This site on a PadR family transcriptional regulator mixes acidic, basic and nonpolar side chains across helices, loops and strands. An antibody Fv must accommodate opposite charges close together while compensating for the water it strips from them. All structures here were modeled, and every binding outcome is a prediction drawn from them.

Target: MPLPPSSAMTELRRGVVEYCVLALLEVEDRYGFDLVRTMSAMGGLVTSQGTVYPLLNRLKESRLVSTSWRPGTGDRARKYYQLTAEGSLALARFRSEWRTFREMVELVLFPAGELR

Starting Fv: VH: QVQLQQSDAELVKPGASVKISCKASGYTNDAGRTHWVKQKPEQGLEWIGYIKAFNGYTKYNEKFKGKATLTADKSSSTAYMQLNSLTSEDSAVYFCKMKGDSYWGQGTTLTVSS VL: DIVMTQSQKFMSTSLGNRVSVTCKASQNIVFFNAWFQQKPGQSPKTLIYSTDKRESGVPDRFTGSGSGTDFTLTINNVQSEDLAEYFCQQNLFRPPTFGGGTKLEIK

Backbone model:
Amino acid sequence: MPLPPSSAMTELRRGVVEYCVLALLEVEDRYGFDLVRTMSAMGGLVTSQGTVYPLLNRLKESRLVSTSWRPGTGDRARKYYQLTAEGSLALARFRSEWRTFREMVELVLFPAGELR
Amino acid sequence: QVQLQQSDAELVKPGASVKISCKASGYTNDAGRTHWVKQKPEQGLEWIGYIKAFNGYTKYNEKFKGKATLTADKSSSTAYMQLNSLTSEDSAVYFCKMKGDSYWGQGTTLTVSS
Amino acid sequence: DIVMTQSQKFMSTSLGNRVSVTCKASQNIVFFNAWFQQKPGQSPKTLIYSTDKRESGVPDRFTGSGSGTDFTLTINNVQSEDLAEYFCQQNLFRPPTFGGGTKLEIK
Repeated sequence: MPLPPSSAMTELRRGVVEYCVLALLEVEDRYGFDLVRTMSAMGGLVTSQGTVYPLLNRLKESRLVSTSWRPGTGDRARKYYQLTAEGSLALARFRSEWRTFREMVELVLFPAGELR
Repeated sequence: QVQLQQSDAELVKPGASVKISCKASGYTNDAGRTHWVKQKPEQGLEWIGYIKAFNGYTKYNEKFKGKATLTADKSSSTAYMQLNSLTSEDSAVYFCKMKGDSYWGQGTTLTVSS
Repeated sequence: DIVMTQSQKFMSTSLGNRVSVTCKASQNIVFFNAWFQQKPGQSPKTLIYSTDKRESGVPDRFTGSGSGTDFTLTINNVQSEDLAEYFCQQNLFRPPTFGGGTKLEIK
């Protein structure tokens, strides 16, 4: 029986994965189902599909994304997610801060004289 | 259903600028990302960038920064791409597209000739 | 930039046959592969998005498959109107990039 993810890793993923979603939306507006499928397929980012919709709701509540309904051919309308102006700014800030943070964490975790 | 109508073919001199238009009919602000793509003869397609009409936000392929400028007029549902300092390398067909990968304009042929 | 490689520039087939157009990404693009059809003198038309989803109005004889770095567009029961150039694309990473195209001829 696999061990559950650690509390620390769960918290880290939560804070980072939101910005991964913003980056996907920076490339293109995306259908919500495709976002869930994509996040689930990207190993190591989410533990289950059930965590993706609450993440999307948090982004919408924080106004970092917006939603719209677009008609589907012969099907029900599809819920699309779009990056907002606030989301674009948040993503740009996160990219800058992440590079520095990542480098310092890796320096500490993998000290000089050890193989990576 | 969204339809995209682009402006007519252009023949221009090197060094000039051109502004290509892409008018959407049936468009809503929620479908507002307009992408621009370049296709040279015998070559593939290159993404230039996009603009969101509702707030004017743009993102460019680094190869086209300084070459292309994207604008939009929300009231007329029209997106524009201006190409500056034209050379023969800018001769191509330029497409607009919207709503992810679903809708393409008919293309605008640009010929830069001395 | 992610390079999308379509190793076959030209393919030739007969009506009713099955043909497969392949595309390889230089990095893992998960499922963010799309396929476009461009008939002579026309703009591109989306056939497949998200690797295996057909765009509205696309016949079911067009199917997409693959994951990671290797992607395939399969055309079953090839029809005369399938004379076109086919482009693959990735749209996971900025900038979105396209393959060089595969021209399908029908004899």

Numbering is sequential along each chain. Binder residues are marked heavy or light; all others are the target's. Each variant was built on the current lead, initially the starting Fv, and compared with it.

## Variant 1

With heavy R33H and K99D, computed binding went down. Heavy Arg33, in CDR-H1, had hydrogen-bonded to the backbone of Leu25, Glu26 and Val27 and formed a salt bridge with Asp29; heavy Lys99 only grazed Arg70. No reliable pose emerged, but shorter, mostly neutral histidine probably could not replace arginine.

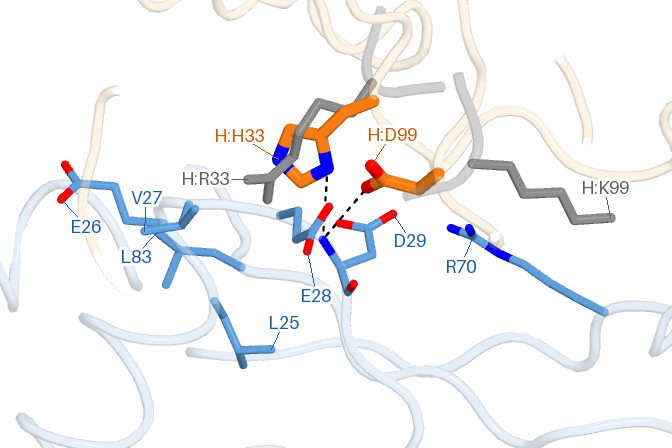
Heavy R33H and K99D by Leu25–Asp29 and Arg70, with old side chains gray, new ones orange and target residues blue. Dashes in these pictures mark polar contacts in a single prediction; the text follows the consensus of the predictions, so the two can differ.

## Variant 2

Light N91Y and R94Y, in CDR-L3, had a negative predicted effect. Light Asn91 had made a backbone hydrogen bond to Arg30, while light Arg94 paired with Glu26 but lay near the like-charged Arg95. The tyrosines could not be placed confidently, leaving the cause open.

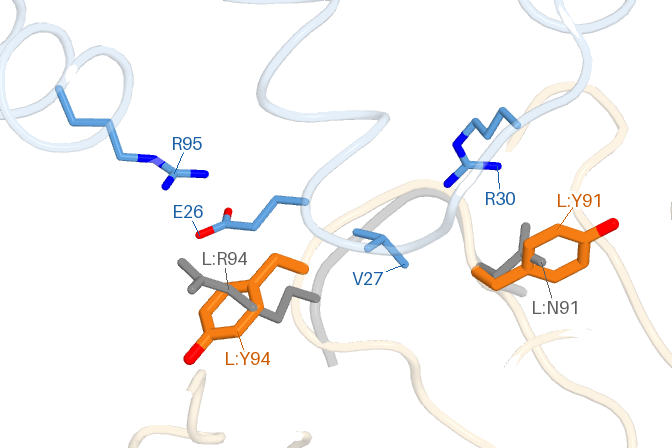
Light N91Y and R94Y near Glu26, Arg30 and Arg95.

## Variant 3

Heavy D101N with light N91T left computed binding about level. Heavy 101 made no lasting contact in either form. Light Thr91 kept the Arg30 bond and added one to Glu28, but heavy His35 lost its own to Glu28 and heavy Arg33 its bond to Val27, suggesting an even trade.

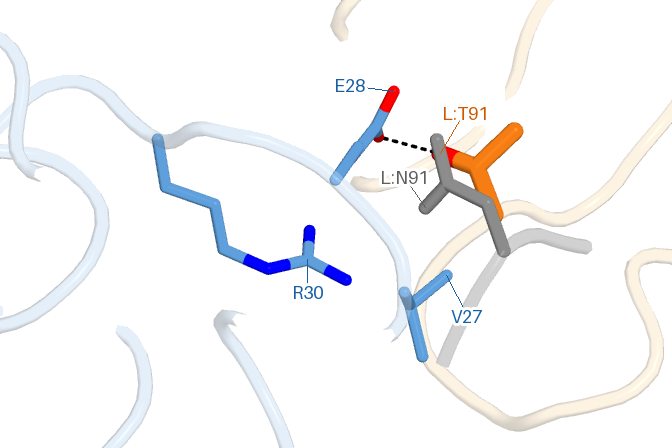
Light N91T near Val27, Glu28 and Arg30.

## Variant 4

Heavy R33Y and Y50R lowered computed binding. Heavy Tyr50, in CDR-H2, had rested against Glu26 and hydrogen-bonded to its backbone. The pose became uncertain; an arginine at heavy 50 apparently could not make up for the two side chains removed.

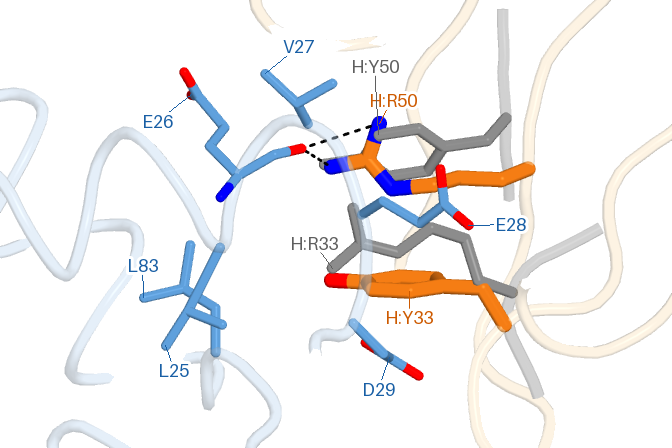
Heavy R33Y and Y50R beside Leu25–Asp29.

## Variant 5

For heavy K52R and light S56G, the predicted effect was neutral. Heavy Arg52 only brushed Gln82 and Leu83, losing lysine's hydrogen bond to the Leu83 backbone. Light Gly56 gave up contact with Thr73, while heavy Ala31 met Gln82. Neither lost contact seemed essential.

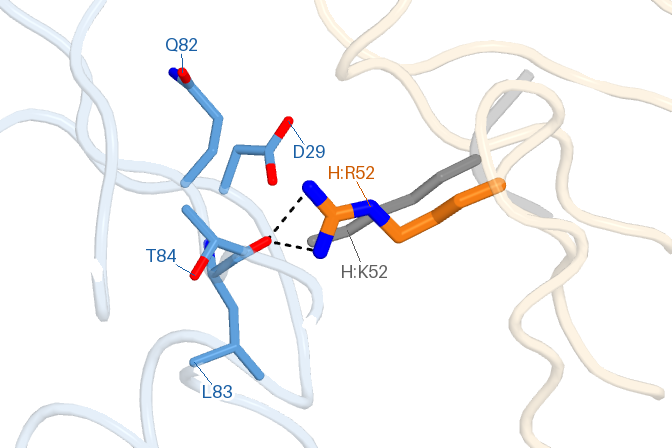
Heavy K52R near Gln82 and Leu83.

## Variant 6

Heavy K99N and light F93L scarcely moved computed binding. Heavy Asn99, in CDR-H3, hydrogen-bonded to Glu28 and Asp29, perhaps only repaying the cost of displacing their water. Light 93 skimmed Val27 before and after.

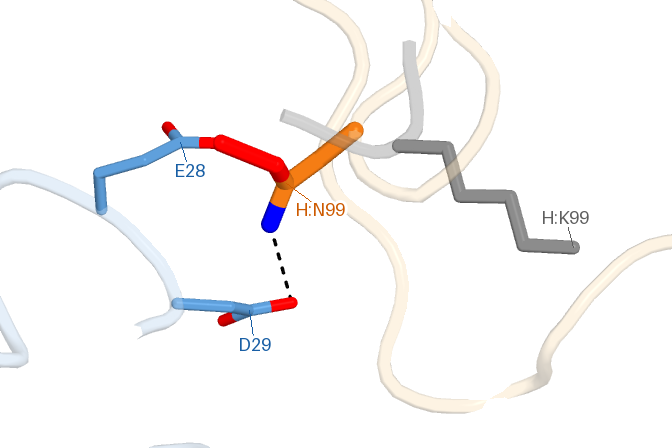
Heavy K99N near Glu28 and Asp29, with the old binder laid onto the new pose.

## Variant 7

After heavy D30V and Y50R, computed binding fell steeply. Heavy Asp30 had no stable target contact, so losing heavy Tyr50's hold on Glu26 was the more obvious suspect. With no dependable pose, an effect on CDR-H1's shape could not be excluded.

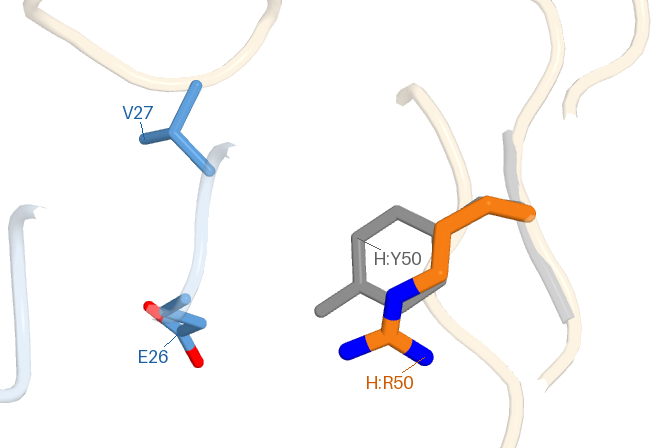
Heavy Y50R near Glu26 and Val27, with the variant laid onto the earlier design's pose.

## Variant 8

Heavy Y57F and K99N were neutral in predicted effect. Heavy Phe57, in CDR-H2, lay against Ser88 as tyrosine had, suggesting that the ring sufficed there. Heavy Asn99 again hydrogen-bonded to Asp29 without evident benefit.

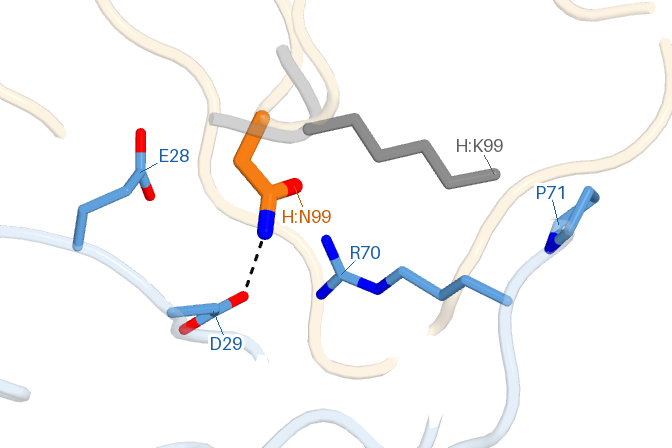
Heavy K99N near Glu28, Asp29 and Arg70.

## Variant 9

Light S50R and R94L sent computed binding sharply up, and this became the current lead. In CDR-L2, light Arg50 replaced serine's hydrogen bond to Asp34 with a salt bridge and close packing, though it approached Arg78. Light Leu94 gave up the Glu26 salt bridge to lie against Glu26 and Val27, plausibly relieving repulsion from Arg95. Light Val30 and light Leu92 also gained contact with Thr38 and Leu24, respectively. Neither mutation was tested alone.

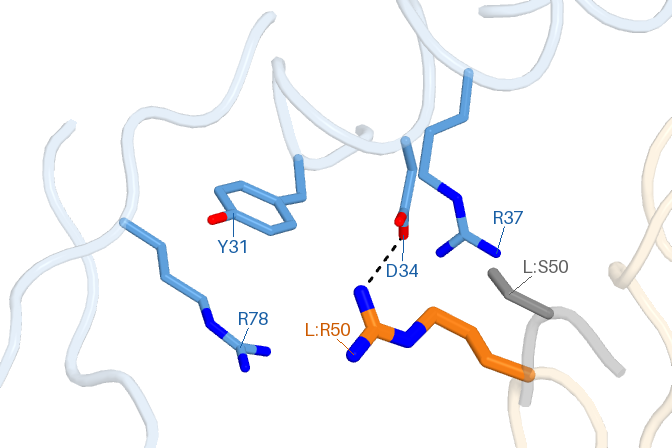
Light S50R among Tyr31, Asp34, Arg37 and Arg78.

## Variant 10

The predicted effect of heavy R33Y and light L92R was strongly negative, and no trustworthy pose was found. Heavy Arg33's polar network was removed, and a charge replaced the leucine that had touched Leu24. Either could have been costly.

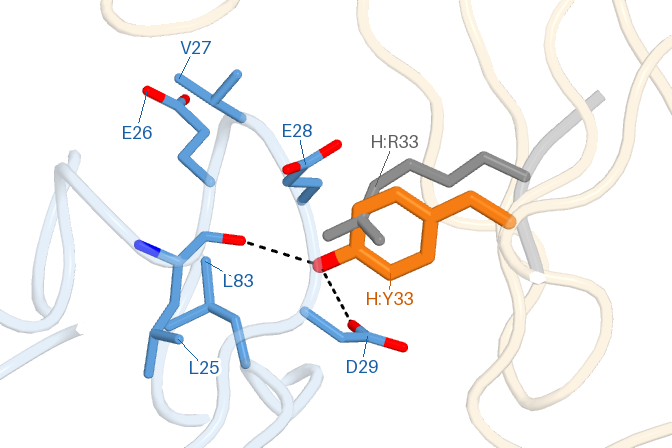
Heavy R33Y beside Leu25–Asp29.

## Variant 11

With light N91Y and L92F, computed binding declined. Both kept their backbone bonds to Arg30; light Tyr91 leaned on Glu28, and light Phe92 reached beyond Leu24 to Thr38 and Met42. However, heavy Arg33 let go of Val27 and heavy His35 of Glu28. The added bulk may have covered Glu28 without replacing its polar partner.

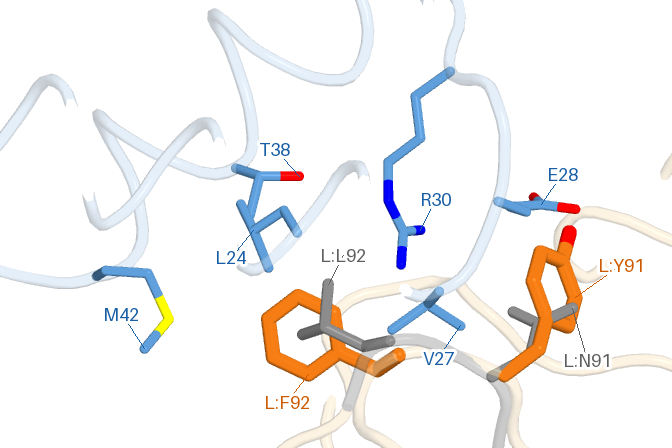
Light N91Y and L92F near Leu24, Glu28, Thr38 and Met42.

## Variant 12

Light R50H and L94I made little difference to computed binding. Light Ile94 covered Glu26 and Val27 as leucine had, while light His50 hardly reached Asp34. The salt bridge thus looked dispensable, perhaps because repulsion from Arg78 disappeared with it.

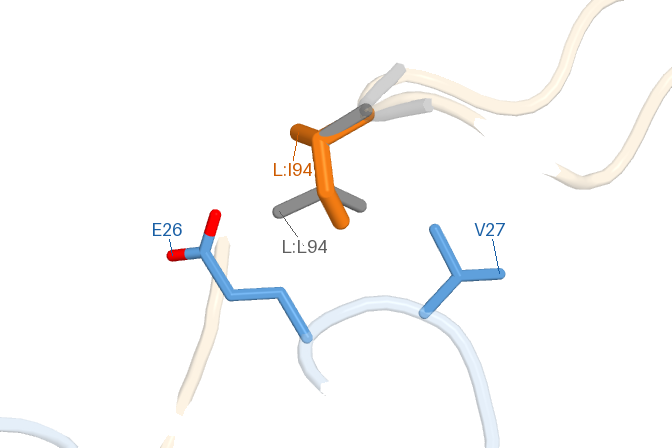
Light L94I beside Glu26 and Val27.

## Variant 13

Heavy R33Y and H35F drove computed binding down. Heavy Tyr33 made only glancing contacts, losing the backbone bonds and Asp29 salt bridge, and heavy Phe35 could not hydrogen-bond to Glu28. CDR-H2 found new contacts with Ala85 and Ser88 but shed others. Aromatic rings seemed poor substitutes beside this acidic stretch.

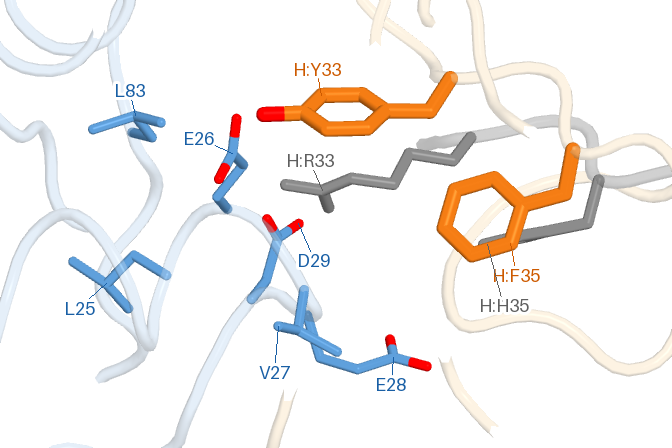
Heavy R33Y and H35F beside Leu25–Asp29.

## Variant 14

For light N91Y and P96K, the predicted effect was positive, and both entered the current lead. Light Tyr91 retained the Arg30 backbone bond. Where proline had merely grazed Val27, light Lys96 formed a salt bridge with Glu28, and heavy Tyr57 gained a hydrogen bond to Glu26. The heavy-chain contacts lost in variant 11 disappeared again, but this time Glu28 had a charged partner, which may explain the difference.

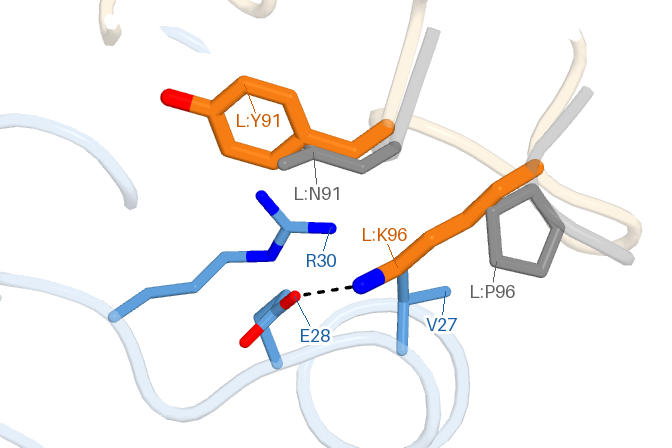
Light N91Y and P96K near Val27, Glu28 and Arg30.

## Variant 15

Light F31I and K53E raised computed binding and were carried forward. Light Ile31, in CDR-L1, lay against Asp34 and Arg37 as phenylalanine had. In CDR-L2, light Glu53 turned a like-charge encounter with Arg78 into a salt bridge and hydrogen-bonded to Thr73. The charge reversal was the likelier contributor, though it was not isolated.

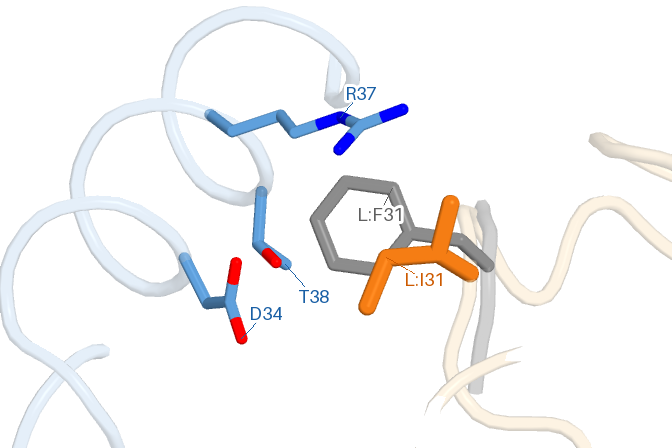
Light F31I near Asp34, Arg37 and Thr38.

## The resulting design

Variant 15 was best overall, with a confidently modeled interface and predicted binding far above the start. It carried light F31I, S50R, K53E, N91Y, L94 in place of arginine (R94L) and P96K, with the heavy chain unchanged.

Final Fv: VH: QVQLQQSDAELVKPGASVKISCKASGYTNDAGRTHWVKQKPEQGLEWIGYIKAFNGYTKYNEKFKGKATLTADKSSSTAYMQLNSLTSEDSAVYFCKMKGDSYWGQGTTLTVSS VL: DIVMTQSQKFMSTSLGNRVSVTCKASQNIVIFNAWFQQKPGQSPKTLIYRTDERESGVPDRFTGSGSGTDFTLTINNVQSEDLAEYFCQQYLFLPKTFGGGTKLEIK

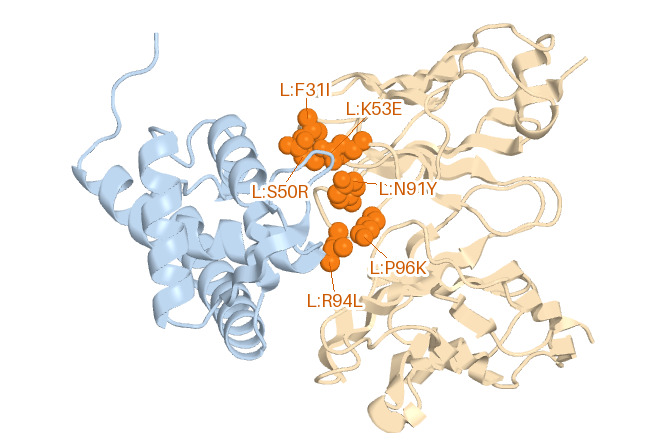
The whole final complex, with the target pale blue, the binder pale orange and side chains differing from the start as orange spheres.

## What the target wants

The predictions favored matching charge patch by patch. Along Leu25–Asp29, that meant arginine at heavy 33, lysine at light 96 for Glu28, and tyrosine at heavy 50 for the Glu26 backbone. Arg78 suited an acid at light 53, while light 50, facing Asp34, accepted arginine or histidine. Val27 suited a branched aliphatic residue at light 94, and nonpolar light 30–32 covered the helix around Arg37 and Thr38.

The models argued against replacing heavy Arg33 or heavy Tyr50, enlarging light 91 and 92 together, and putting positive charge near Arg78 or Arg95 without compensation. Extra hydrogen bonds from heavy 99 brought no predicted gain. Because mutations came in pairs, each single-position preference remains an inference.